Mutating a nanobody against a Chloroflexota response regulator

The target is a response regulator from a Chloroflexota bacterium, possibly a single domain of it: MTTLLYVEDHPPARLLMQAIIAELTDCELITAESGAAARALLTQHTPDLYIIDLDLPDTDGLALAAALTQTHAAPVILVSAYAEAIQTDQFTHSDYVYLAKPLDPDDVAAAVRRALARH

The starting nanobody, numbered sequentially along its chain: EVQLVESGGGLVQPGGSLRLSCAASGFTNSIYIMAWFRQAPGKEREGVSGIDIDDGSTYYADSVKGRFTISSDNAKNTVYLQMNSLRPEDTAVYYCARSDFYISPSRGPELYNYWGKGTLVTVSS

All structures and binding effects here are model predictions, and experiments might show something different.

Mutant 1 combines S30Y, Y102H and L111A. In the starting design, our first incumbent, S30 hydrogen-bonds to the backbone of target S94, and L111 grazes target A83 and A100. Y102 lies against target V97, A110, A111 and R114, pairing backbones with Y98. Against the incumbent, this mutant loses heavily on predicted affinity. It has no reliable pose, and the three mutations cannot be separated.

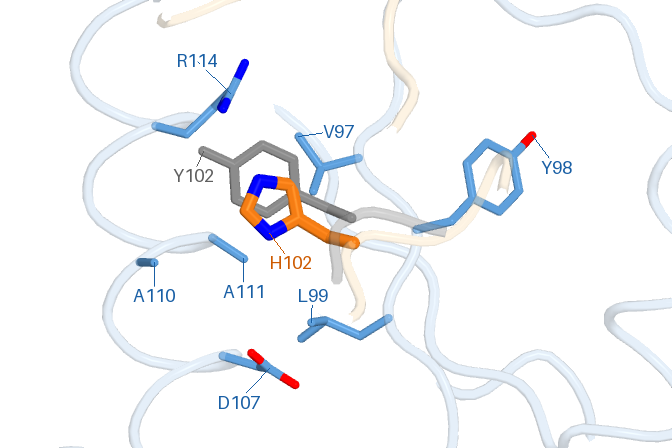
Y102H with target V97, Y98, A110, A111 and R114, showing the old side chain in gray, the new in orange and the target's residues in blue. In every panel, a dashed line is a polar contact in that particular model; the discussion ignores those that don't recur across predictions.

Mutant 2 is I31Y, in CDR1, where the isoleucine contacts target D95, V97 and R114. The mutation makes no real difference to predicted binding. The ring keeps those partners and adds Y96 and R118, while binder D55 settles against R114 and binder N29 leaves target S94. The wider reach brings no evident benefit, so I31 stays.

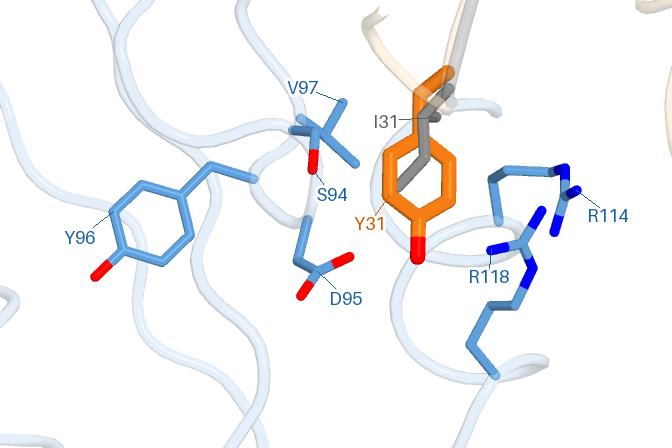
I31Y with target D95, Y96, V97, R114 and R118.

Mutant 3 is F101W. This CDR3 phenylalanine sits among target A83, I86, F91, Y98, L99 and A100. With tryptophan there, the interface is expected to become much weaker. No convincing complex emerges, perhaps because the larger indole does not fit this hydrophobic patch.

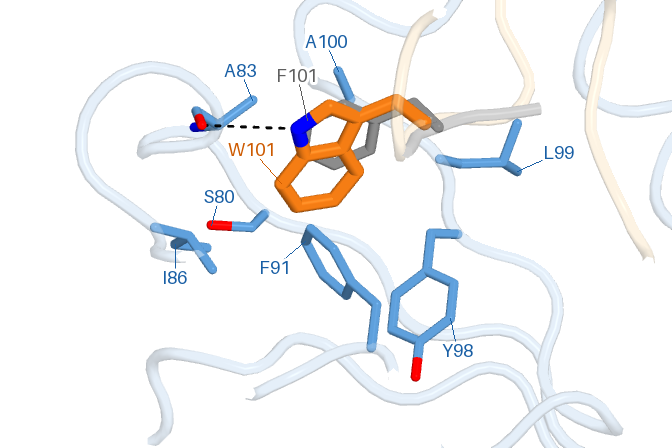
F101W with target A83, I86, F91, Y98, L99 and A100.

Mutant 4 carries N29A, D54E and Y102W. N29 rests on target S94, D54 forms a salt bridge with target R114, and Y102 spans target V97 and the helix bearing A110 and A111. Per the model, the combination probably lowers affinity sharply. The binder cannot be placed with confidence, and any of the three could be responsible.

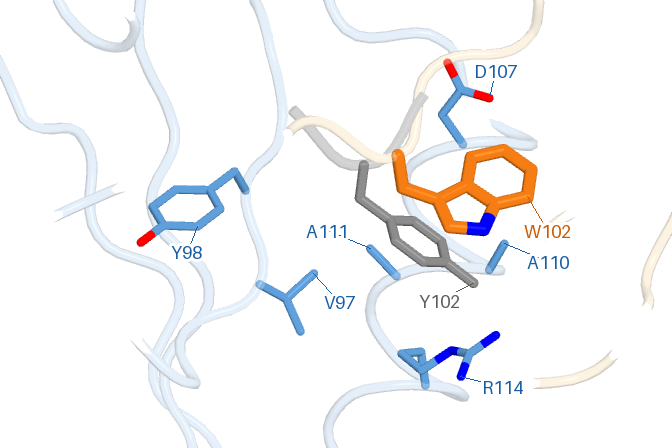
Y102W with target V97, Y98, A110, A111 and R114.

Mutant 5 is D52E, lengthening a CDR2 acid that forms a salt bridge with target R114. When you put it in, predicted affinity holds. E52 only brushes R114, and binder I31 loses that contact, but binder D54 and D55 keep their bridges and may compensate. Binder R107 also trades its hydrogen bond to target P102 for a salt bridge with target D104. We keep D52.

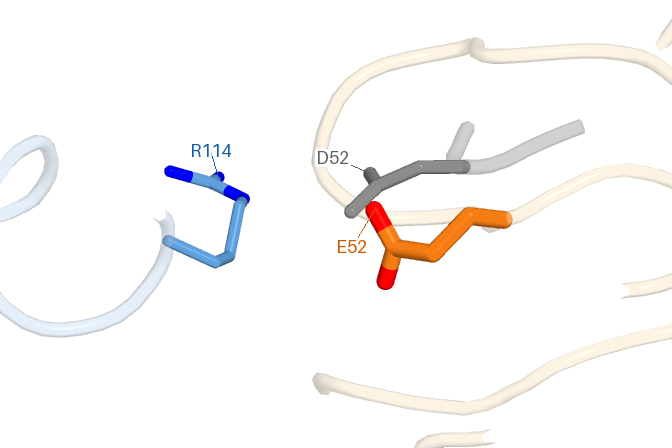
D52E with target R114.

Mutant 6 takes S30Y alone, removing the hydroxyl that bonds to the backbone of target S94. It ties with the incumbent on computed affinity and is not kept. Y30 leans on S94 instead, so the hydrogen bond looks dispensable, and the loss in mutant 1 more likely involves its other mutations.

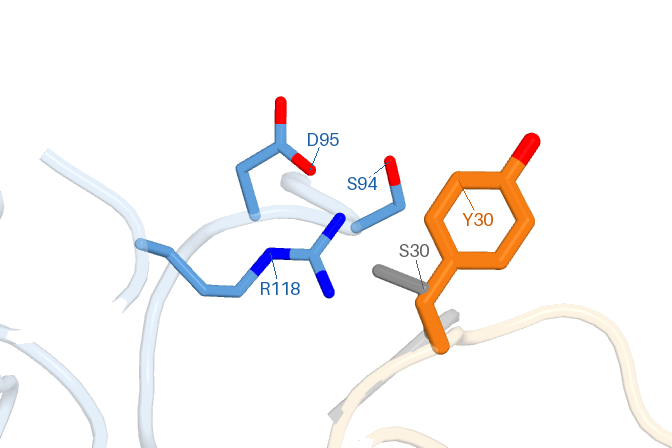
S30Y with target S94, D95 and R118.

Mutant 7 brings together I31R, F101H and L111F. I31 touches target D95, V97 and R114, F101 occupies the patch around target F91 and Y98, and L111 barely reaches target A83 and A100. The set badly hurts predicted binding and leaves no trustworthy pose. A polar histidine in a hydrophobic patch, or an arginine beside target R114, could be costly, but neither is isolated.

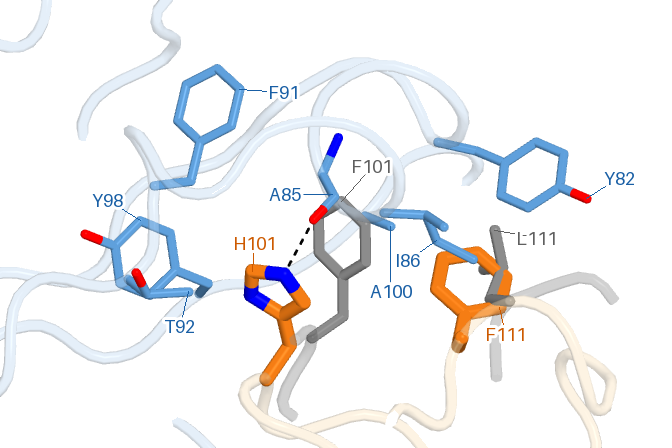
F101H and L111F with target Y82, I86, F91, Y98 and A100.

Mutant 8 has S30R, S104F and L111F. S30 bonds to target S94, S104 uses its backbone to bond to target D107, and L111 skims target A83 and A100. The modelled interface becomes neither stronger nor weaker. R30 rests on S94, F104 loses the hydrogen bond and grazes target D107 and A110, and F111 meets target Y82 and A100. These positions seem to have room for bulk, though the incumbent stands.

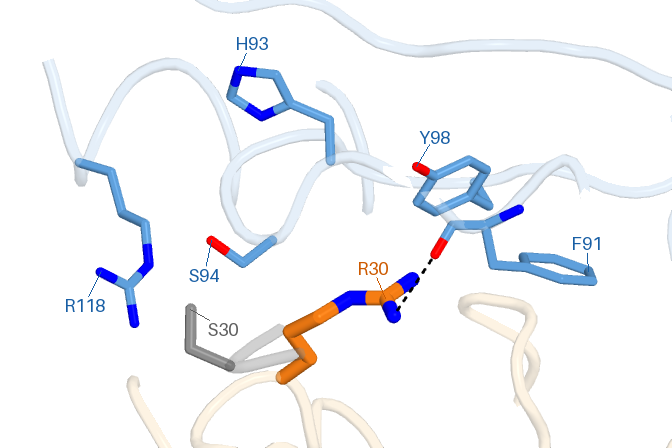
S30R with target F91, H93, S94, Y98 and R118.

Mutant 9 is Y102G, deleting the CDR3 ring that covers target V97, A110, A111 and R114. The model suggests a steep drop in affinity and offers no dependable pose. Glycine could still pair with the backbone of target Y98, so the likely costs are lost packing and a floppier loop.

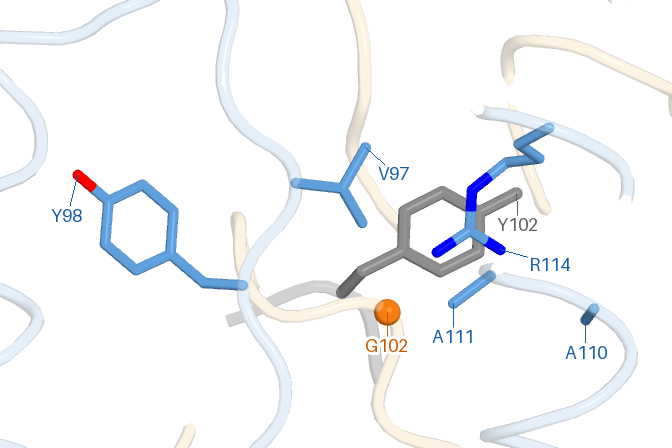
Y102G with target V97, Y98, A110, A111 and R114.

Mutant 10 is Y102W alone, enlarging the ring between target V97 and the helix at A110 and A111. Put it in, and predicted affinity falls a long way, with the pose unresolved. This mutation would be enough to account for mutant 4. Since glycine also does poorly, the site seems to need a particular shape.

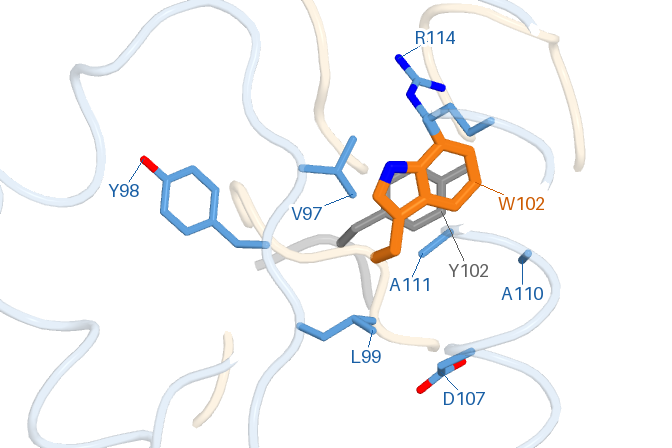
Y102W with target V97, Y98, L99, A110, A111 and R114.

Mutant 11 combines D54Q, Y102M and I103K. D54 pairs with target R114, Y102 packs against that arginine and its neighbours, and I103 just reaches target D107. The mutant falls far behind the incumbent on predicted affinity, with no credible complex to inspect. Losing the ring is a reasonable suspect, but the two charge changes confound the comparison.

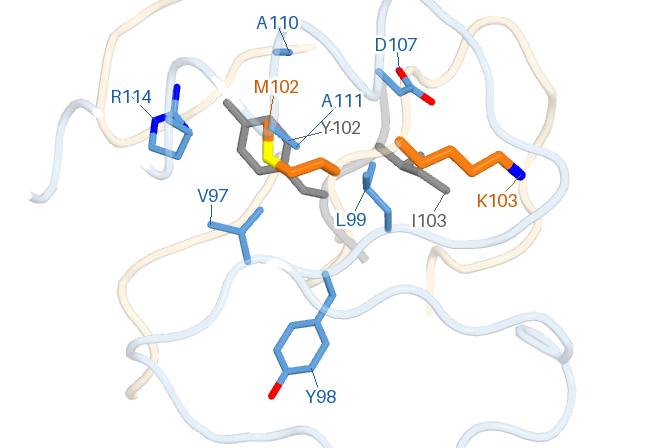
Y102M and I103K with target V97, Y98, D107, A110, A111 and R114.

Mutant 12 is S30L, replacing the CDR1 serine that bonds to the backbone of target S94. The mutation helps predicted binding, and this becomes the incumbent. L30 only grazes target S94 and R118, while binder F101 picks up target A85 and binder N29 leaves S94. These contacts do not really explain the gain, particularly as tyrosine here only tied.

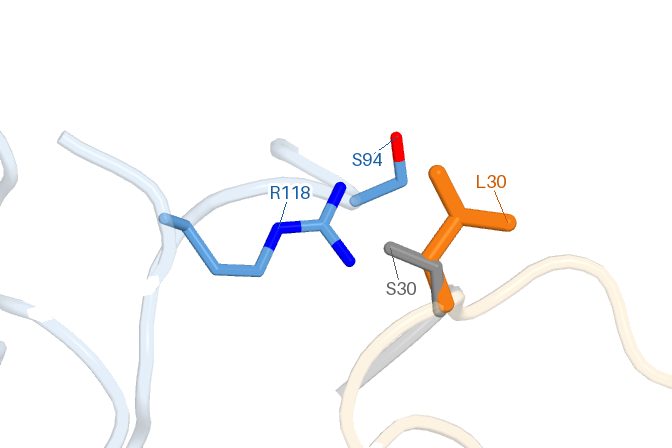
S30L with target S94 and R118.

Mutant 13 adds D55Y to the S30L design. D55, in CDR2, lies against target R114 and forms a salt bridge with it. With the tyrosine, the interface is predicted to become stronger, and we carry it forward. Y55 packs against R114 and target A117, binder D54 lets go of R114, and binder L30 reaches target F91. Covering the helix with a ring may be worth more than two exposed salt bridges, especially with binder D52 still pairing with the arginine.

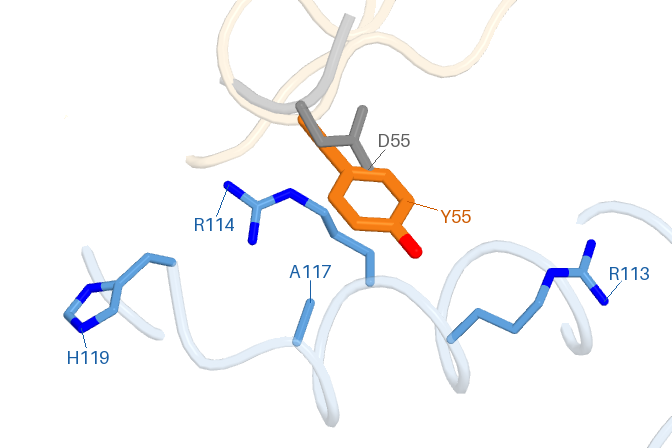
D55Y with target R113, R114, A117 and H119.

Mutant 14 is I31A, trimming the side chain that touches target D95, V97 and R114. Per the model, it probably lowers affinity, so I31 stays. A31 retains only V97. Binder L30 leaves target F91 and makes backbone hydrogen bonds to target S94 and R114, which apparently do not repay the lost packing. Given that tyrosine tied, position 31 seems to need some bulk.

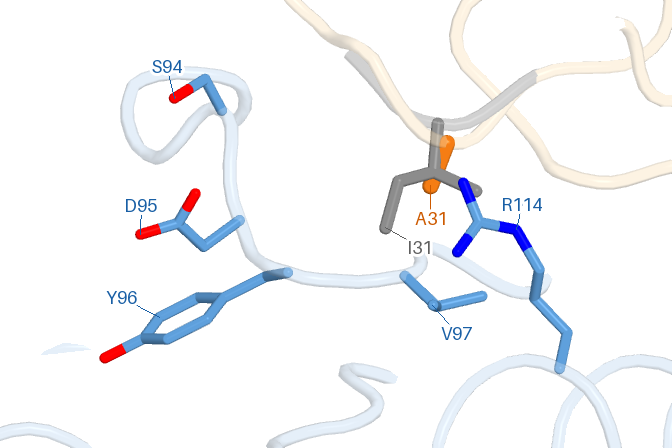
I31A with target D95, V97 and R114.

Mutant 15 carries L30Q, Y102D and S104A. L30 now rests on target F91, Y102 covers target V97, A110, A111 and R114, and the S104 backbone bonds to target D107. With all three in, computed affinity plummets and the pose is uncertain. An aspartate at 102 would put charge against nonpolar residues and near target D107, although the other mutations may contribute.

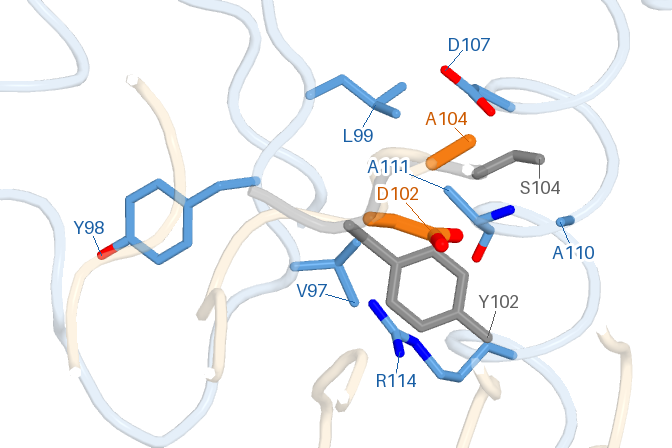
Y102D and S104A with target V97, Y98, D107, A110, A111 and R114.

Mutant 16 is Y102H alone, putting a smaller, more polar ring where tyrosine meets target V97, A110, A111 and R114. It loses to the incumbent by a wide margin on predicted affinity, without a reliable pose of its own. Like tryptophan, histidine is aromatic yet no substitute, suggesting that the tyrosine's size and shape both matter.

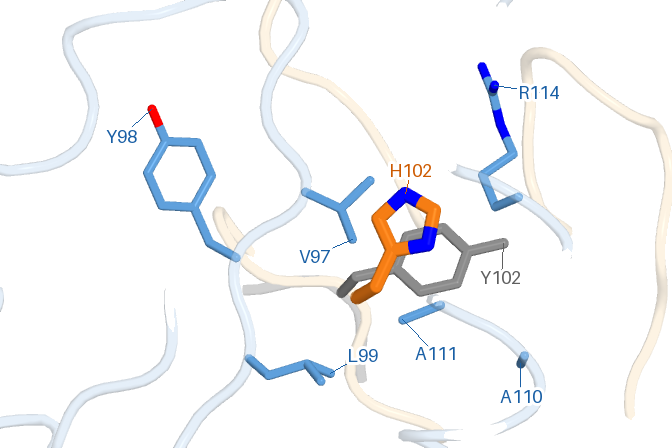
Y102H, laid onto the earlier design's pose, with target V97, Y98, A110, A111 and R114.

Mutant 17 combines I31Y, I103V and S104Y. I31 contacts target D95, V97 and R114, I103 brushes target D107, and the S104 backbone bonds to that aspartate. Together the mutations improve predicted binding, giving a new incumbent. Y31 adds target Y96, V103 still brushes D107, and Y104 gives up the hydrogen bond, only skimming D107 and target A110. Binder L30 moves from target F91 onto S94 and D95, pairing backbones with S94. A better-seated CDR1 is plausible, but I31Y alone tied in the starting design, and no single mutation can take the credit.

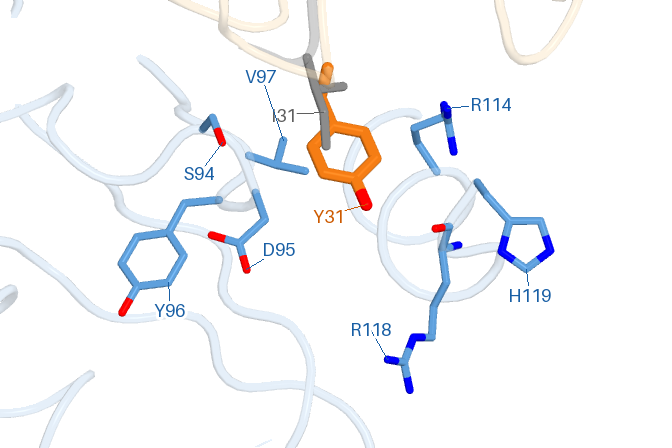
I31Y with target S94, D95, Y96, V97, R114 and R118.

The best design overall carries S30L, I31Y, D55Y, I103V and S104Y. It is predicted to bind far better than the start, with a confidently modelled interface: EVQLVESGGGLVQPGGSLRLSCAASGFTNLYYIMAWFRQAPGKEREGVSGIDIDYGSTYYADSVKGRFTISSDNAKNTVYLQMNSLRPEDTAVYYCARSDFYVYPSRGPELYNYWGKGTLVTVSS

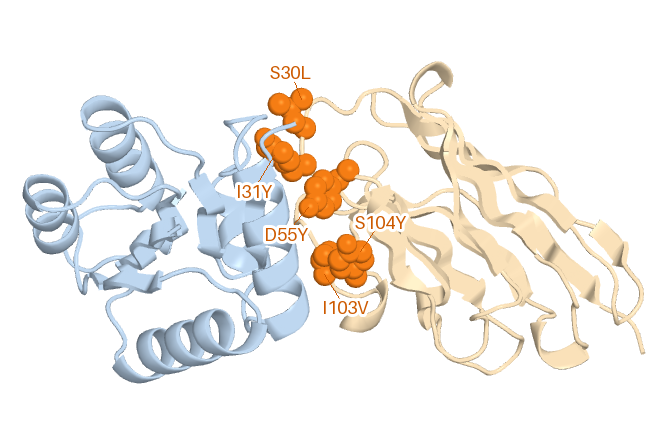
The final complex, with the target in pale blue, the binder in pale orange and the side chains that differ from the start as orange spheres.

The predictions favor a binder built around two CDR3 rings. F101 covers target Y82, A85, F91, Y98, L99 and A100, while Y102 lies against target V97, A110, A111 and R114 and pairs backbones with Y98. Beside them, binder D100 touches target F91, binder L111 meets target Y82 and A100, and binder R107 forms a salt bridge with target D107. These three are retained, though never mutated alone.

Around this core, the model prefers leucine at binder position 30, a substantial side chain such as isoleucine or tyrosine at 31, and tyrosine at 55 over target R114 and A117. One acid, binder D52, appears to be enough for that arginine, and position 104 tolerates an aromatic ring. Avoid shrinking position 31 to alanine and, above all, replacing F101 or Y102: every mutant that alters either is predicted to bind far worse, even when the replacement is another aromatic.